# Editing a minibinder against a Bacteroidales NusG-like protein

The target is a NusG-like N-terminal domain-containing protein from Bacteroidales.

Target sequence: MGVQDVYHETEKSFANGTNDREAHPKRWIAVLVQMNCEKKTATQLGKAGYETYIPTQQEIHQWSDRKKKVNRLIMPMVVFVRATVNEEEWLRNQSYIFRLLALPGSDEDKRKFATSIPDYQIDRLKFMLENAETEVTIVSDLHAGDKVYVASGSLKGLEGVVSEADDKHSIVGVLIDGLGYACVKIAKHCLTAK

Starting binder: DERKRRYNARQKNWNAQLLRIFEEHLANDPEKLDSDAAVQAKGQMEGRLAMNEEQLAEVDEETEAQLQ

A model of the two together, with the target as the first chain:
């Protein structure tokens, strides 16, 4: 009888329920917010104790008589939030959050919870945006080849998957679960197979 | 100047991608399909897709100012 097995599972459930509260770790999720309110939303979440991330890329724009640094949003209407699954209901109830983004067509548990984005994916996105000398693009899908390392240049140390671009360049992409790939064009001589 | 054109194209492509992601997520949660929040979010994404290059640049400059 499955109910009688509960007594043997009680000690496991007790360990999982009371001693494993740290087994619900914080991870990155994406929240959909009002356009032009990304910073305001991140500030409100910060006041509530959440770590947030708004992906931007600094570009240098040259007008005729001066250069201006511009921080451009790469993903308008999206804020990344580091949260546990238990914190999602509170987040869903905030008036400044339209929705938590979840994977479509996933099993029942995945439909209940926002798409988990591994920390290393956000770390790679941050690194890419901070160090890329060319534009970073988010694409929904990438015909990805082998895993690569960037062995030289401003993105030295970046890990990703390679896709074809042209004779001298490859596209290197970093997966962001649920959203697609962050991609940058890198000279082929900078790349090494992983 | 070429960088500006590519940036504006990337921003519109992102909004189109985000709209597709959003619609796929709503298909998995149909009770929220007609909510005021869902309608507003979809309207904002669609509005950005409809902007010309000058309108998009203006919105992006305003957003950048908020990130300062």
């Amino acid at each position: 009888m499955g109910v009688q097995d509960v007594y043997h599972e009680t000690e496991k459930s007790f360990a999982n329920g009371t001693n494993d509260r740290e087994a619900h770790p914080k991870r990155w999720i994406a929240v959909l917010v009002q356009m032009n309110c990304e910073k305001k939303t991140a500030t409100q979440l910060g006041k509530a104790g959440y770590e947030t991330y708004i992906p931007t890329q600094q570009e240098i724009h040259q007008w005729s008589d001066r250069k201006k640094k511009v921080n451009r949003l790469i993903m308008p209407m999206v804020v990344f939030v580091r949260a546990t699954v238990n914190e999602e209901e509170w987040l869903r109830n905030q008036s400044y959050i339209f929705r938590l983004l979840a994977l479509p067509g996933s099993d029942e548990d995945k439909r209940k919870f926002a798409t988990s984005i591994p920390d290393y994916q956000i770390d790679r996105l941050k690194f890419m945006l901070e160090n890329a000398e060319t534009e970073v693009t988010i694409v929904s899908d990438l015909h990805a080849g082998d895993k690569v390392y960037v062995a030289s240049g401003s993105l030295k140390g970046l890990e990703g998957v390679v896709s074809e671009a042209d004779d001298k360049h490859s596209i290197v992409g970093v997966l962001i679960d649920g959203l697609g790939y962050a991609c940058v064009k890198i000279a082929k001589h900078c790349l090494t197979a992983k | 100047d070429e960088r500006k054109r590519r940036y504006n194209a990337r921003q519109k492509n992102w909004n189109a991608q985000l709209l597709r992601i959003f619609e796929e997520h709503l298909a998995n949660d149909p009770e929220k399909l007609d909510s005021d929040a869902a309608v507003q979010a979809k309207g904002q994404m669609e509005g950005r897709l409809a902007m010309n290059e000058e309108q998009l640049a203006e919105v992006d400059e305003e957003t950048e100012a908020q990130l300062q």

All structures and binding outcomes here are computed estimates; none comes from a measurement.

## Candidate 1: lysine 32 to arginine, glutamate 62 to serine, glutamine 66 to phenylalanine

How do these loop and third-helix edits compare with the parent, the best design so far?

Prediction: The candidate is disfavored by the calculation. In the parent, loop residue Lys32 sits near the target's like-charged Arg92, Glu62 has no steady partner, and Gln66 grazes the target's Asn36 and Lys39. Arginine would preserve any repulsion, but without a reliable modelled complex the cause is unclear.

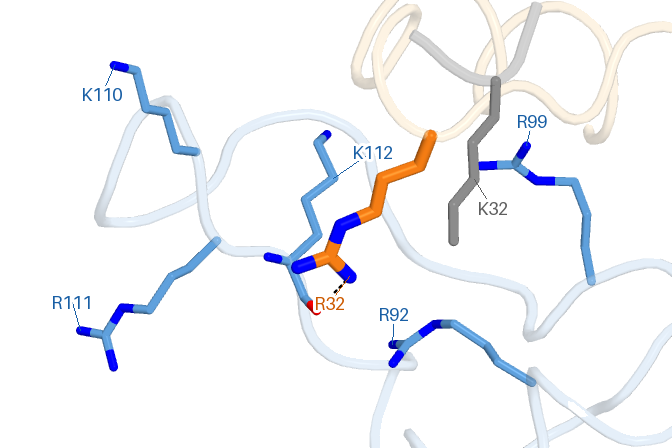
Lysine 32 to arginine, with the old side chain gray, the new one orange and target residues, including Arg92 and Arg99, blue. Throughout, dashed lines are the polar contacts of just the one model drawn; some don't hold up in repeat predictions, and the text doesn't count them.

## Candidate 2: tryptophan 14 to methionine, alanine 41 to phenylalanine

What if the first helix loses an aromatic residue and the second gains one?

Prediction: It is predicted to bind worse, with no dependable placement. The parent's Trp14 lies against the target's Met75, Pro76, Val78 and Ile138 and hydrogen-bonds to the Pro76 backbone. Methionine cannot donate that bond, though crowding where binder Ala41 meets target Phe98 could also matter.

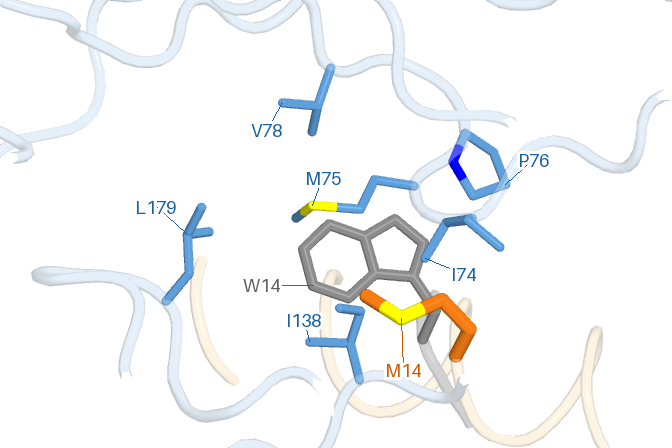
Tryptophan 14 to methionine, with target Met75, Pro76, Val78 and Ile138.

## Candidate 3: leucine 26 to lysine, alanine 41 to phenylalanine

How does the same phenylalanine fare beside a new first-helix charge?

Prediction: The calculation disfavors it and leaves its position uncertain. Binder Leu26 only brushes target Arg99, which lysine might repel. Both candidates carrying Phe41 lose, suggesting limited room against target Phe98, but neither tests it alone.

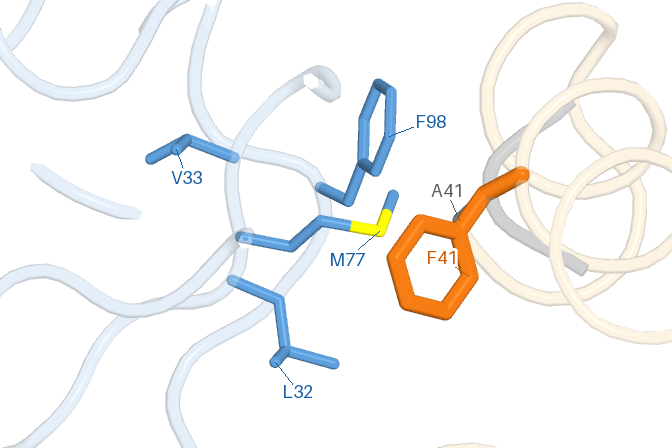
Alanine 41 to phenylalanine, with target Leu32, Met77 and Phe98.

## Candidate 4: arginine 6 to proline, tyrosine 7 to isoleucine, leucine 18 to phenylalanine

What follows from these edits along the first helix?

Prediction: Predicted binding is far worse, and no trustworthy complex emerges. In the parent, Arg6 pairs with target Glu135, Tyr7 hydrogen-bonds to the target's Leu73 backbone, and Leu18 fits against target Leu32 and Val78. Proline may distort the helix, isoleucine lacks tyrosine's hydroxyl, and phenylalanine may be too bulky.

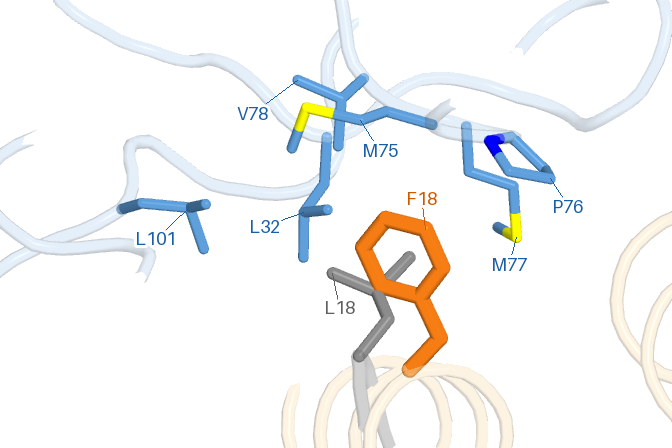
Leucine 18 to phenylalanine, with target Leu32 and Val78.

## Candidate 5: histidine 25 to aspartate

What does a negative charge do late in the first helix?

Prediction: This candidate is predicted to bind far better and becomes the parent. Binder His25 rests against target Ala102; aspartate keeps that contact and adds packing and a salt bridge with target Arg99. Binder Asp29, already paired with that arginine, now lies against it too. Although other contacts shift, complementary charge is the likeliest explanation.

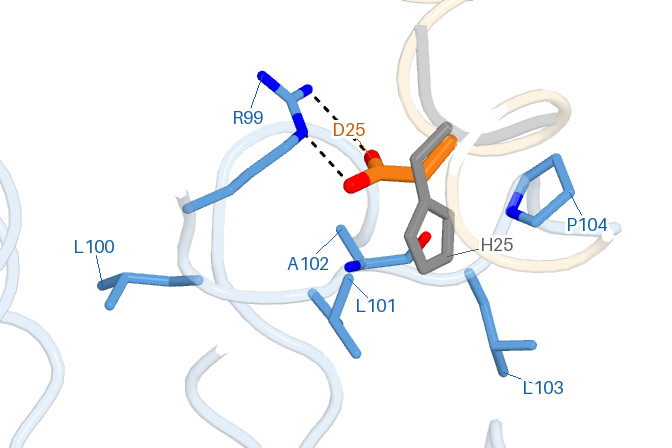
Histidine 25 to aspartate, with target Arg99 and Ala102.

## Candidate 6: arginine 20 to tyrosine, asparagine 28 to leucine

How do less polar side chains fare on either side of binder Asp25?

Prediction: They are strongly disfavored by the calculation. Binder Arg20 and Asn28 only skim target Ser140 and Pro104, respectively. The tyrosine finds no steady partner, while the leucine reaches target Arg111. Farther away, binder Tyr7 loses target Arg72, and binder Gln11 loses target Leu73 and Pro76. Those losses may outweigh the gains.

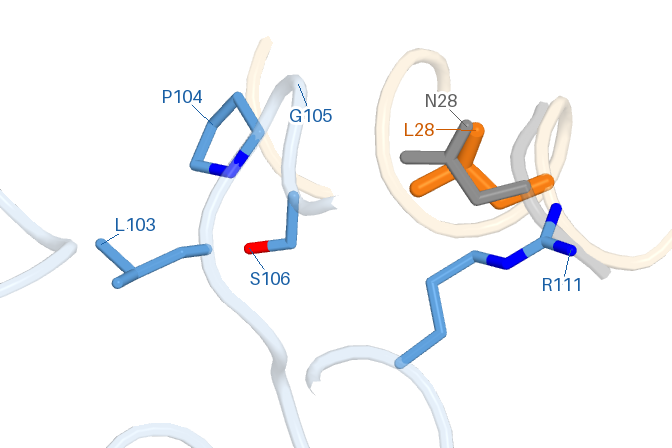
Asparagine 28 to leucine, with target Pro104 and Arg111.

## Candidate 7: arginine 3 to lysine, asparagine 28 to leucine, methionine 45 to serine

What if that leucine comes with other edits in the first and second helices?

Prediction: The design is predicted to bind far worse and cannot be placed reliably. The parent's Arg3 hydrogen-bonds to target His61, and its Met45 touches target Met77. Small, polar serine probably gives up that hydrophobic contact. Binder Leu28 again accompanies a large setback, but is not isolated.

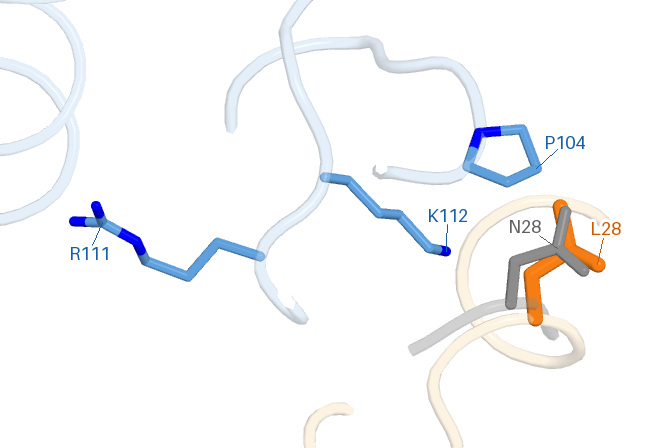
Asparagine 28 to leucine, with target Pro104, Arg111 and Lys112.

## Candidate 8: arginine 3 to asparagine, tryptophan 14 to tyrosine, phenylalanine 22 to arginine

What comes of rearranging the first helix's rings and charges?

Prediction: The calculation strongly disfavors this, yielding no convincing complex. Binder Phe22 lies against target Leu32 and Arg99, so arginine would bring charge beside both a hydrocarbon and a like charge. The other edits may disturb contacts with the target's His61 and Pro76.

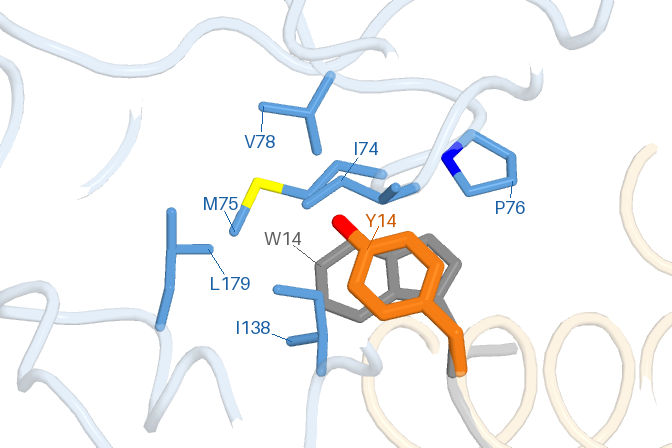
Tryptophan 14 to tyrosine, with target Met75, Pro76, Val78 and Ile138.

## Candidate 9: glutamine 11 to leucine, tryptophan 14 to phenylalanine

What if these first-helix hydrogen-bond donors become pure hydrocarbon?

Prediction: The pair is favored by the calculation and carried forward. Binder Leu11 gives up glutamine's bond to the target's Leu73 backbone but stays against target Pro76. Binder Phe14 keeps tryptophan's hydrophobic partners without its backbone bond, and binder Tyr7 regains its bond to target Leu73. Nonpolar packing may matter more here than the surrendered bonds.

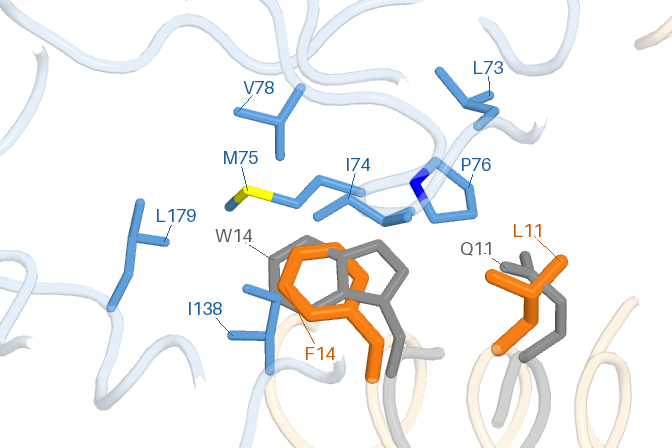
Tryptophan 14 to phenylalanine and glutamine 11 to leucine, with target Leu73, Pro76 and Ile138.

## Candidate 10: leucine 11 to glutamine

What happens when glutamine returns and binder Phe14 stays?

Prediction: Binding is predicted to be far worse. Glutamine recovers its bond to target Leu73 but loses target Pro76, while binder Tyr7 and Asp25 lose bonds to the target backbone. This isolates leucine's value in this parent, plausibly as a nonpolar partner for the proline ring.

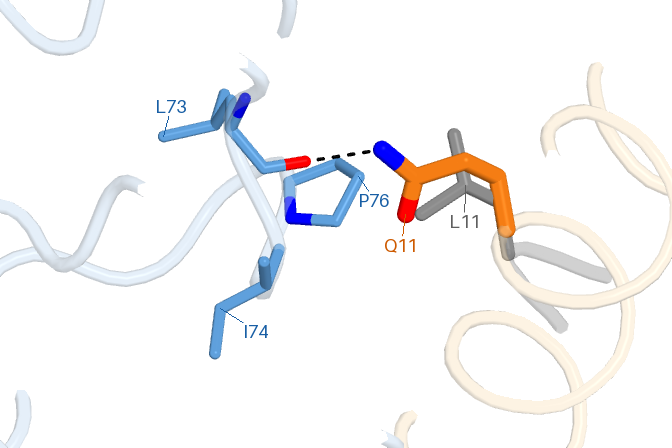
Leucine 11 to glutamine, with target Leu73, Ile74 and Pro76.

## Candidate 11: phenylalanine 14 to leucine, arginine 48 to leucine

How does leucine serve at these sites in the first and second helices?

Prediction: It is strongly disfavored by the calculation, with no reliable arrangement. The parent's Phe14 covers target Met75, Pro76, Val78 and Ile138, while its Arg48 lies along target Met35 and Pro76. Leucine may be too short to replace either, so being hydrophobic is probably not enough.

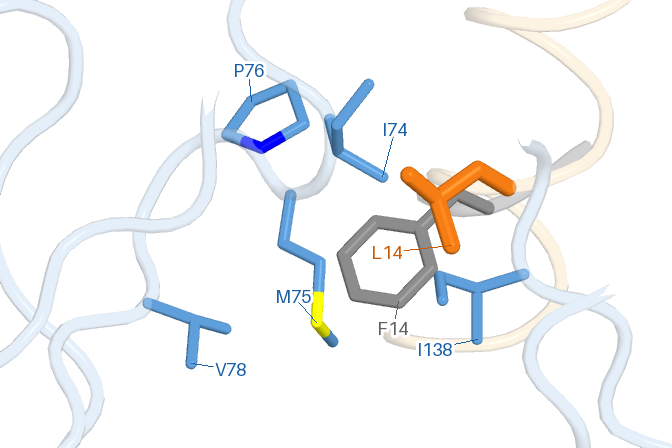
Phenylalanine 14 to leucine, with target Met75, Pro76, Val78 and Ile138.

## Candidate 12: phenylalanine 14 to tryptophan, asparagine 15 to valine, arginine 48 to phenylalanine

How do aromatic rings serve at those sites, with a valine alongside?

Prediction: The candidate is predicted to bind better and becomes the parent. Binder Trp14 keeps the hydrophobic contacts and restores the bond to the target's Pro76 backbone. Binder Phe48 retains target Met35 but not Pro76, and binder Val15 has no steady contact where asparagine had only faint ones. The restored bond is a plausible contributor, but no edit can take sole credit.

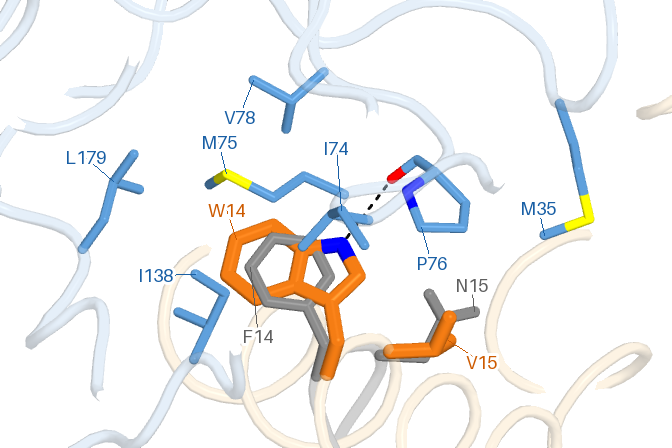
Phenylalanine 14 to tryptophan and asparagine 15 to valine, with target Met35, Pro76 and Ile138.

## Candidate 13: asparagine 28 to arginine, threonine 63 to glutamine

What do longer polar side chains do in the first and third helices?

Prediction: Predicted binding is about the same, so the parent stays. Where asparagine grazes target Pro104, arginine rests on it and bonds to the target backbone at Ala102 and Leu103. Binder Gln63 trades threonine's bond with target Asn36 for one with target Leu73. The added bonds may only repay the cost of displacing water and ordering flexible side chains.

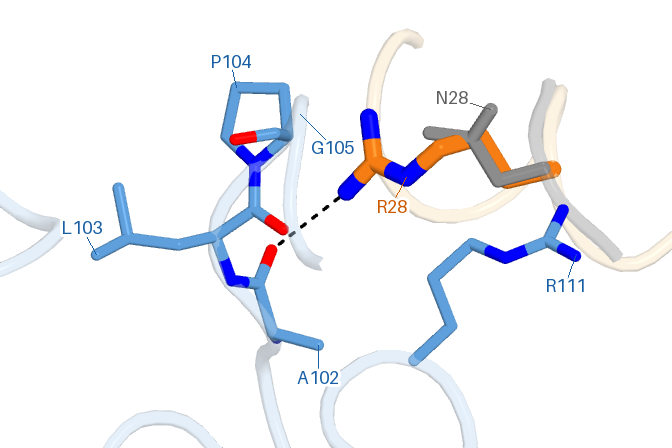
Asparagine 28 to arginine, with target Ala102, Leu103 and Pro104.

## Candidate 14: arginine 6 to glutamate

What does reversing a charge early in the first helix do?

Prediction: The calculation is essentially indifferent, and the parent is kept. The salt bridge from binder Arg6 to target Glu135 disappears, and glutamate finds no steady partner. That bridge seems dispensable, perhaps because binder Arg10 also pairs with Glu135.

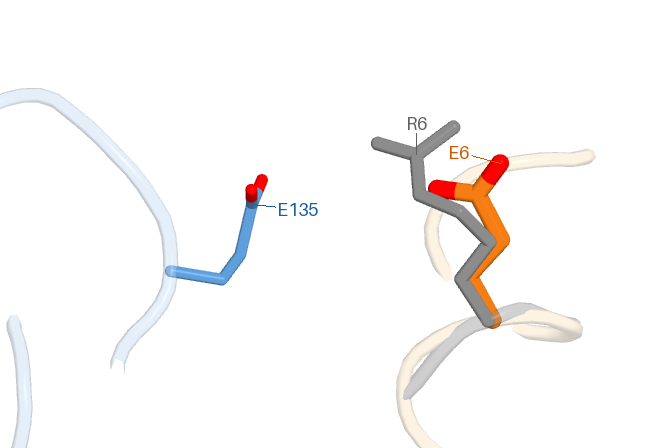
Arginine 6 to glutamate, with target Glu135.

## Candidate 15: arginine 3 to valine, phenylalanine 22 to methionine, aspartate 25 to valine

What if the first helix sheds two charges and a ring?

Prediction: This is disfavored by the calculation. Binder Met22 keeps phenylalanine's partners, target Leu32 and Arg99. However, binder Val25 loses the Arg99 salt bridge and a bond to the target's Ala102 backbone, and binder Val3 loses target His61. The result fits a useful role for aspartate without isolating it.

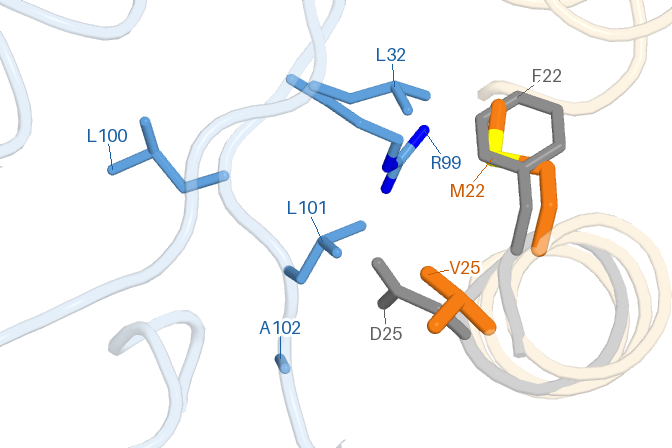
Aspartate 25 to valine and phenylalanine 22 to methionine, with target Leu32, Arg99 and Ala102.

## Candidate 16: arginine 10 to valine, tryptophan 14 to isoleucine, leucine 18 to isoleucine

How do beta-branched residues fare on the first helix's contact face?

Prediction: The result is predicted to bind worse. Binder Val10 loses arginine's salt bridge with target Glu135. Of tryptophan's partners, binder Ile14 retains only target Ile138, and binder Ile18 keeps target Val78 but loses Leu32. Thinner packing is a likely cause, and beta branching may also destabilize the helix.

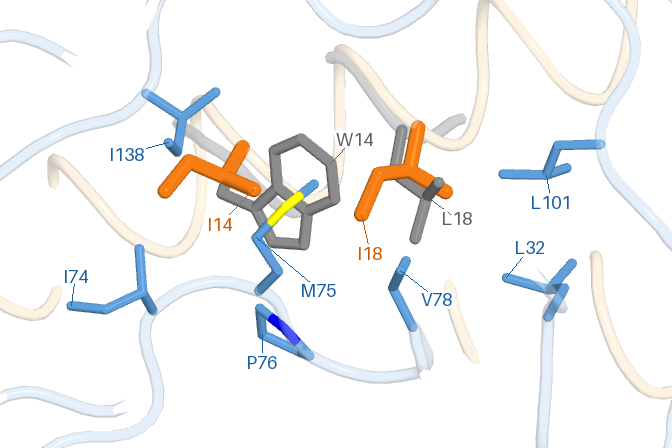
Tryptophan 14 to isoleucine and leucine 18 to isoleucine, with target Leu32, Val78 and Ile138.

## Candidate 17: arginine 3 to glutamate, leucine 67 to glutamate

What does a glutamate near each end of the binder do?

Prediction: The calculation disfavors the pair. Binder Glu3 still hydrogen-bonds to target His61 but lacks arginine's packing there and on target Glu59. Binder Leu67 nestles against target Thr56, Asn71 and Leu73, whereas glutamate scarcely reaches Asn71. Neighboring contacts also vanish, suggesting that the third helix loosens.

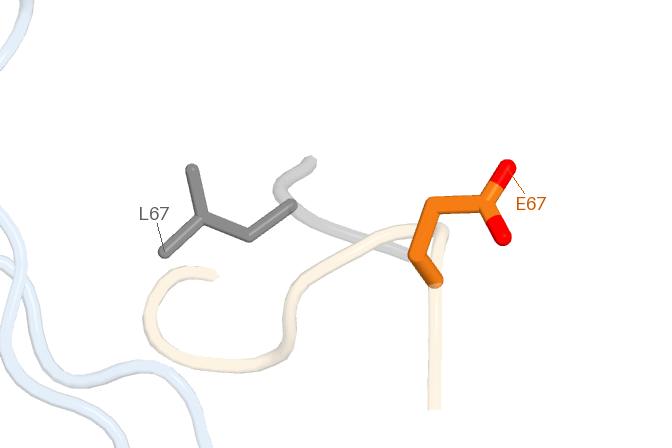
Leucine 67 to glutamate, with the old binder overlaid on the new pose and no target residue near enough to draw.

## Candidate 18: glutamine 17 to isoleucine

What if this polar residue midway along the first helix turns hydrophobic?

Prediction: Predicted binding is roughly unchanged, and the edit is not kept. Glutamine bonds to the target backbone at Val139, Ser140 and Leu179. Isoleucine loses those bonds but still lies against Val139 and Ser140, while binder Asn13 gains a bond to the target's Ile138 backbone, which may compensate.

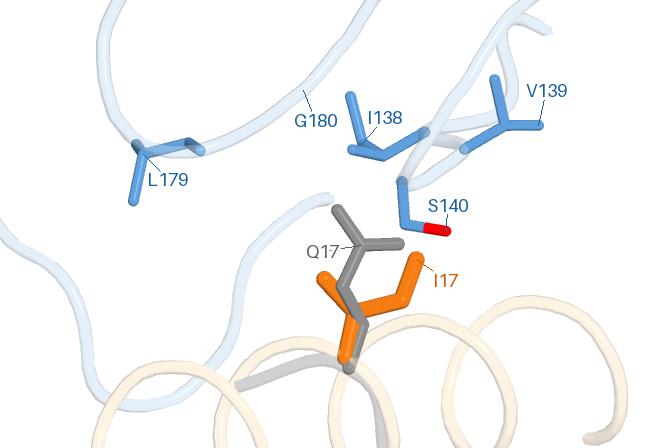
Glutamine 17 to isoleucine, with target Val139, Ser140 and Leu179.

## What does this target want from a binder?

Candidate 12 ranks best overall and is predicted to bind far better than the start, with a confidently modelled interface. It carries glutamine 11 to leucine, asparagine 15 to valine, histidine 25 to aspartate and arginine 48 to phenylalanine.

Final binder: DERKRRYNARLKNWVAQLLRIFEEDLANDPEKLDSDAAVQAKGQMEGFLAMNEEQLAEVDEETEAQLQ

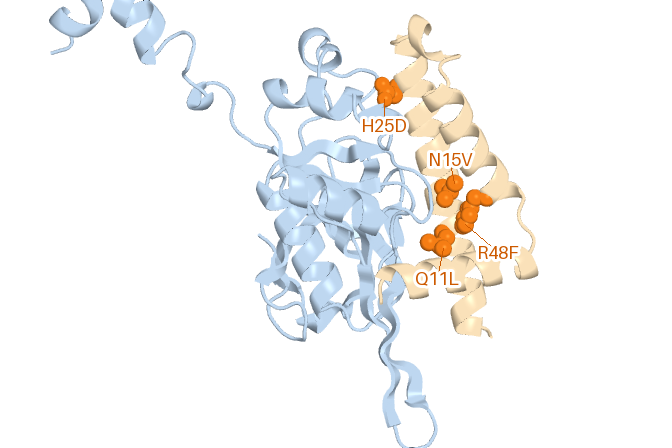
The final complex, with the target pale blue, the binder pale orange and side chains that differ from the start as orange spheres.

The predictions favor a first helix that combines hydrophobic coverage with a well-placed negative charge. Single edits support binder Asp25 against target Arg99 and binder Leu11 against target Pro76. Combined edits suggest tryptophan or phenylalanine at binder position 14, spanning target Met75, Pro76, Val78 and Ile138.

With less direct support, the predictions favor keeping binder Leu18 and Phe22 against target Leu32, a small Ala41 against target Phe98, Met45 against target Met77, Phe48 against target Met35 and Leu67 against target Leu73. Binder positions 6 and 17 tolerate the single edits tried.

The disfavored candidates suggest avoiding smaller or more polar replacements at the hydrophobic contacts, proline in the first helix, leucine at binder position 28, bulk at position 41 and positive charge near target Arg99. Extra hydrogen bonds alone do not reliably improve predicted binding.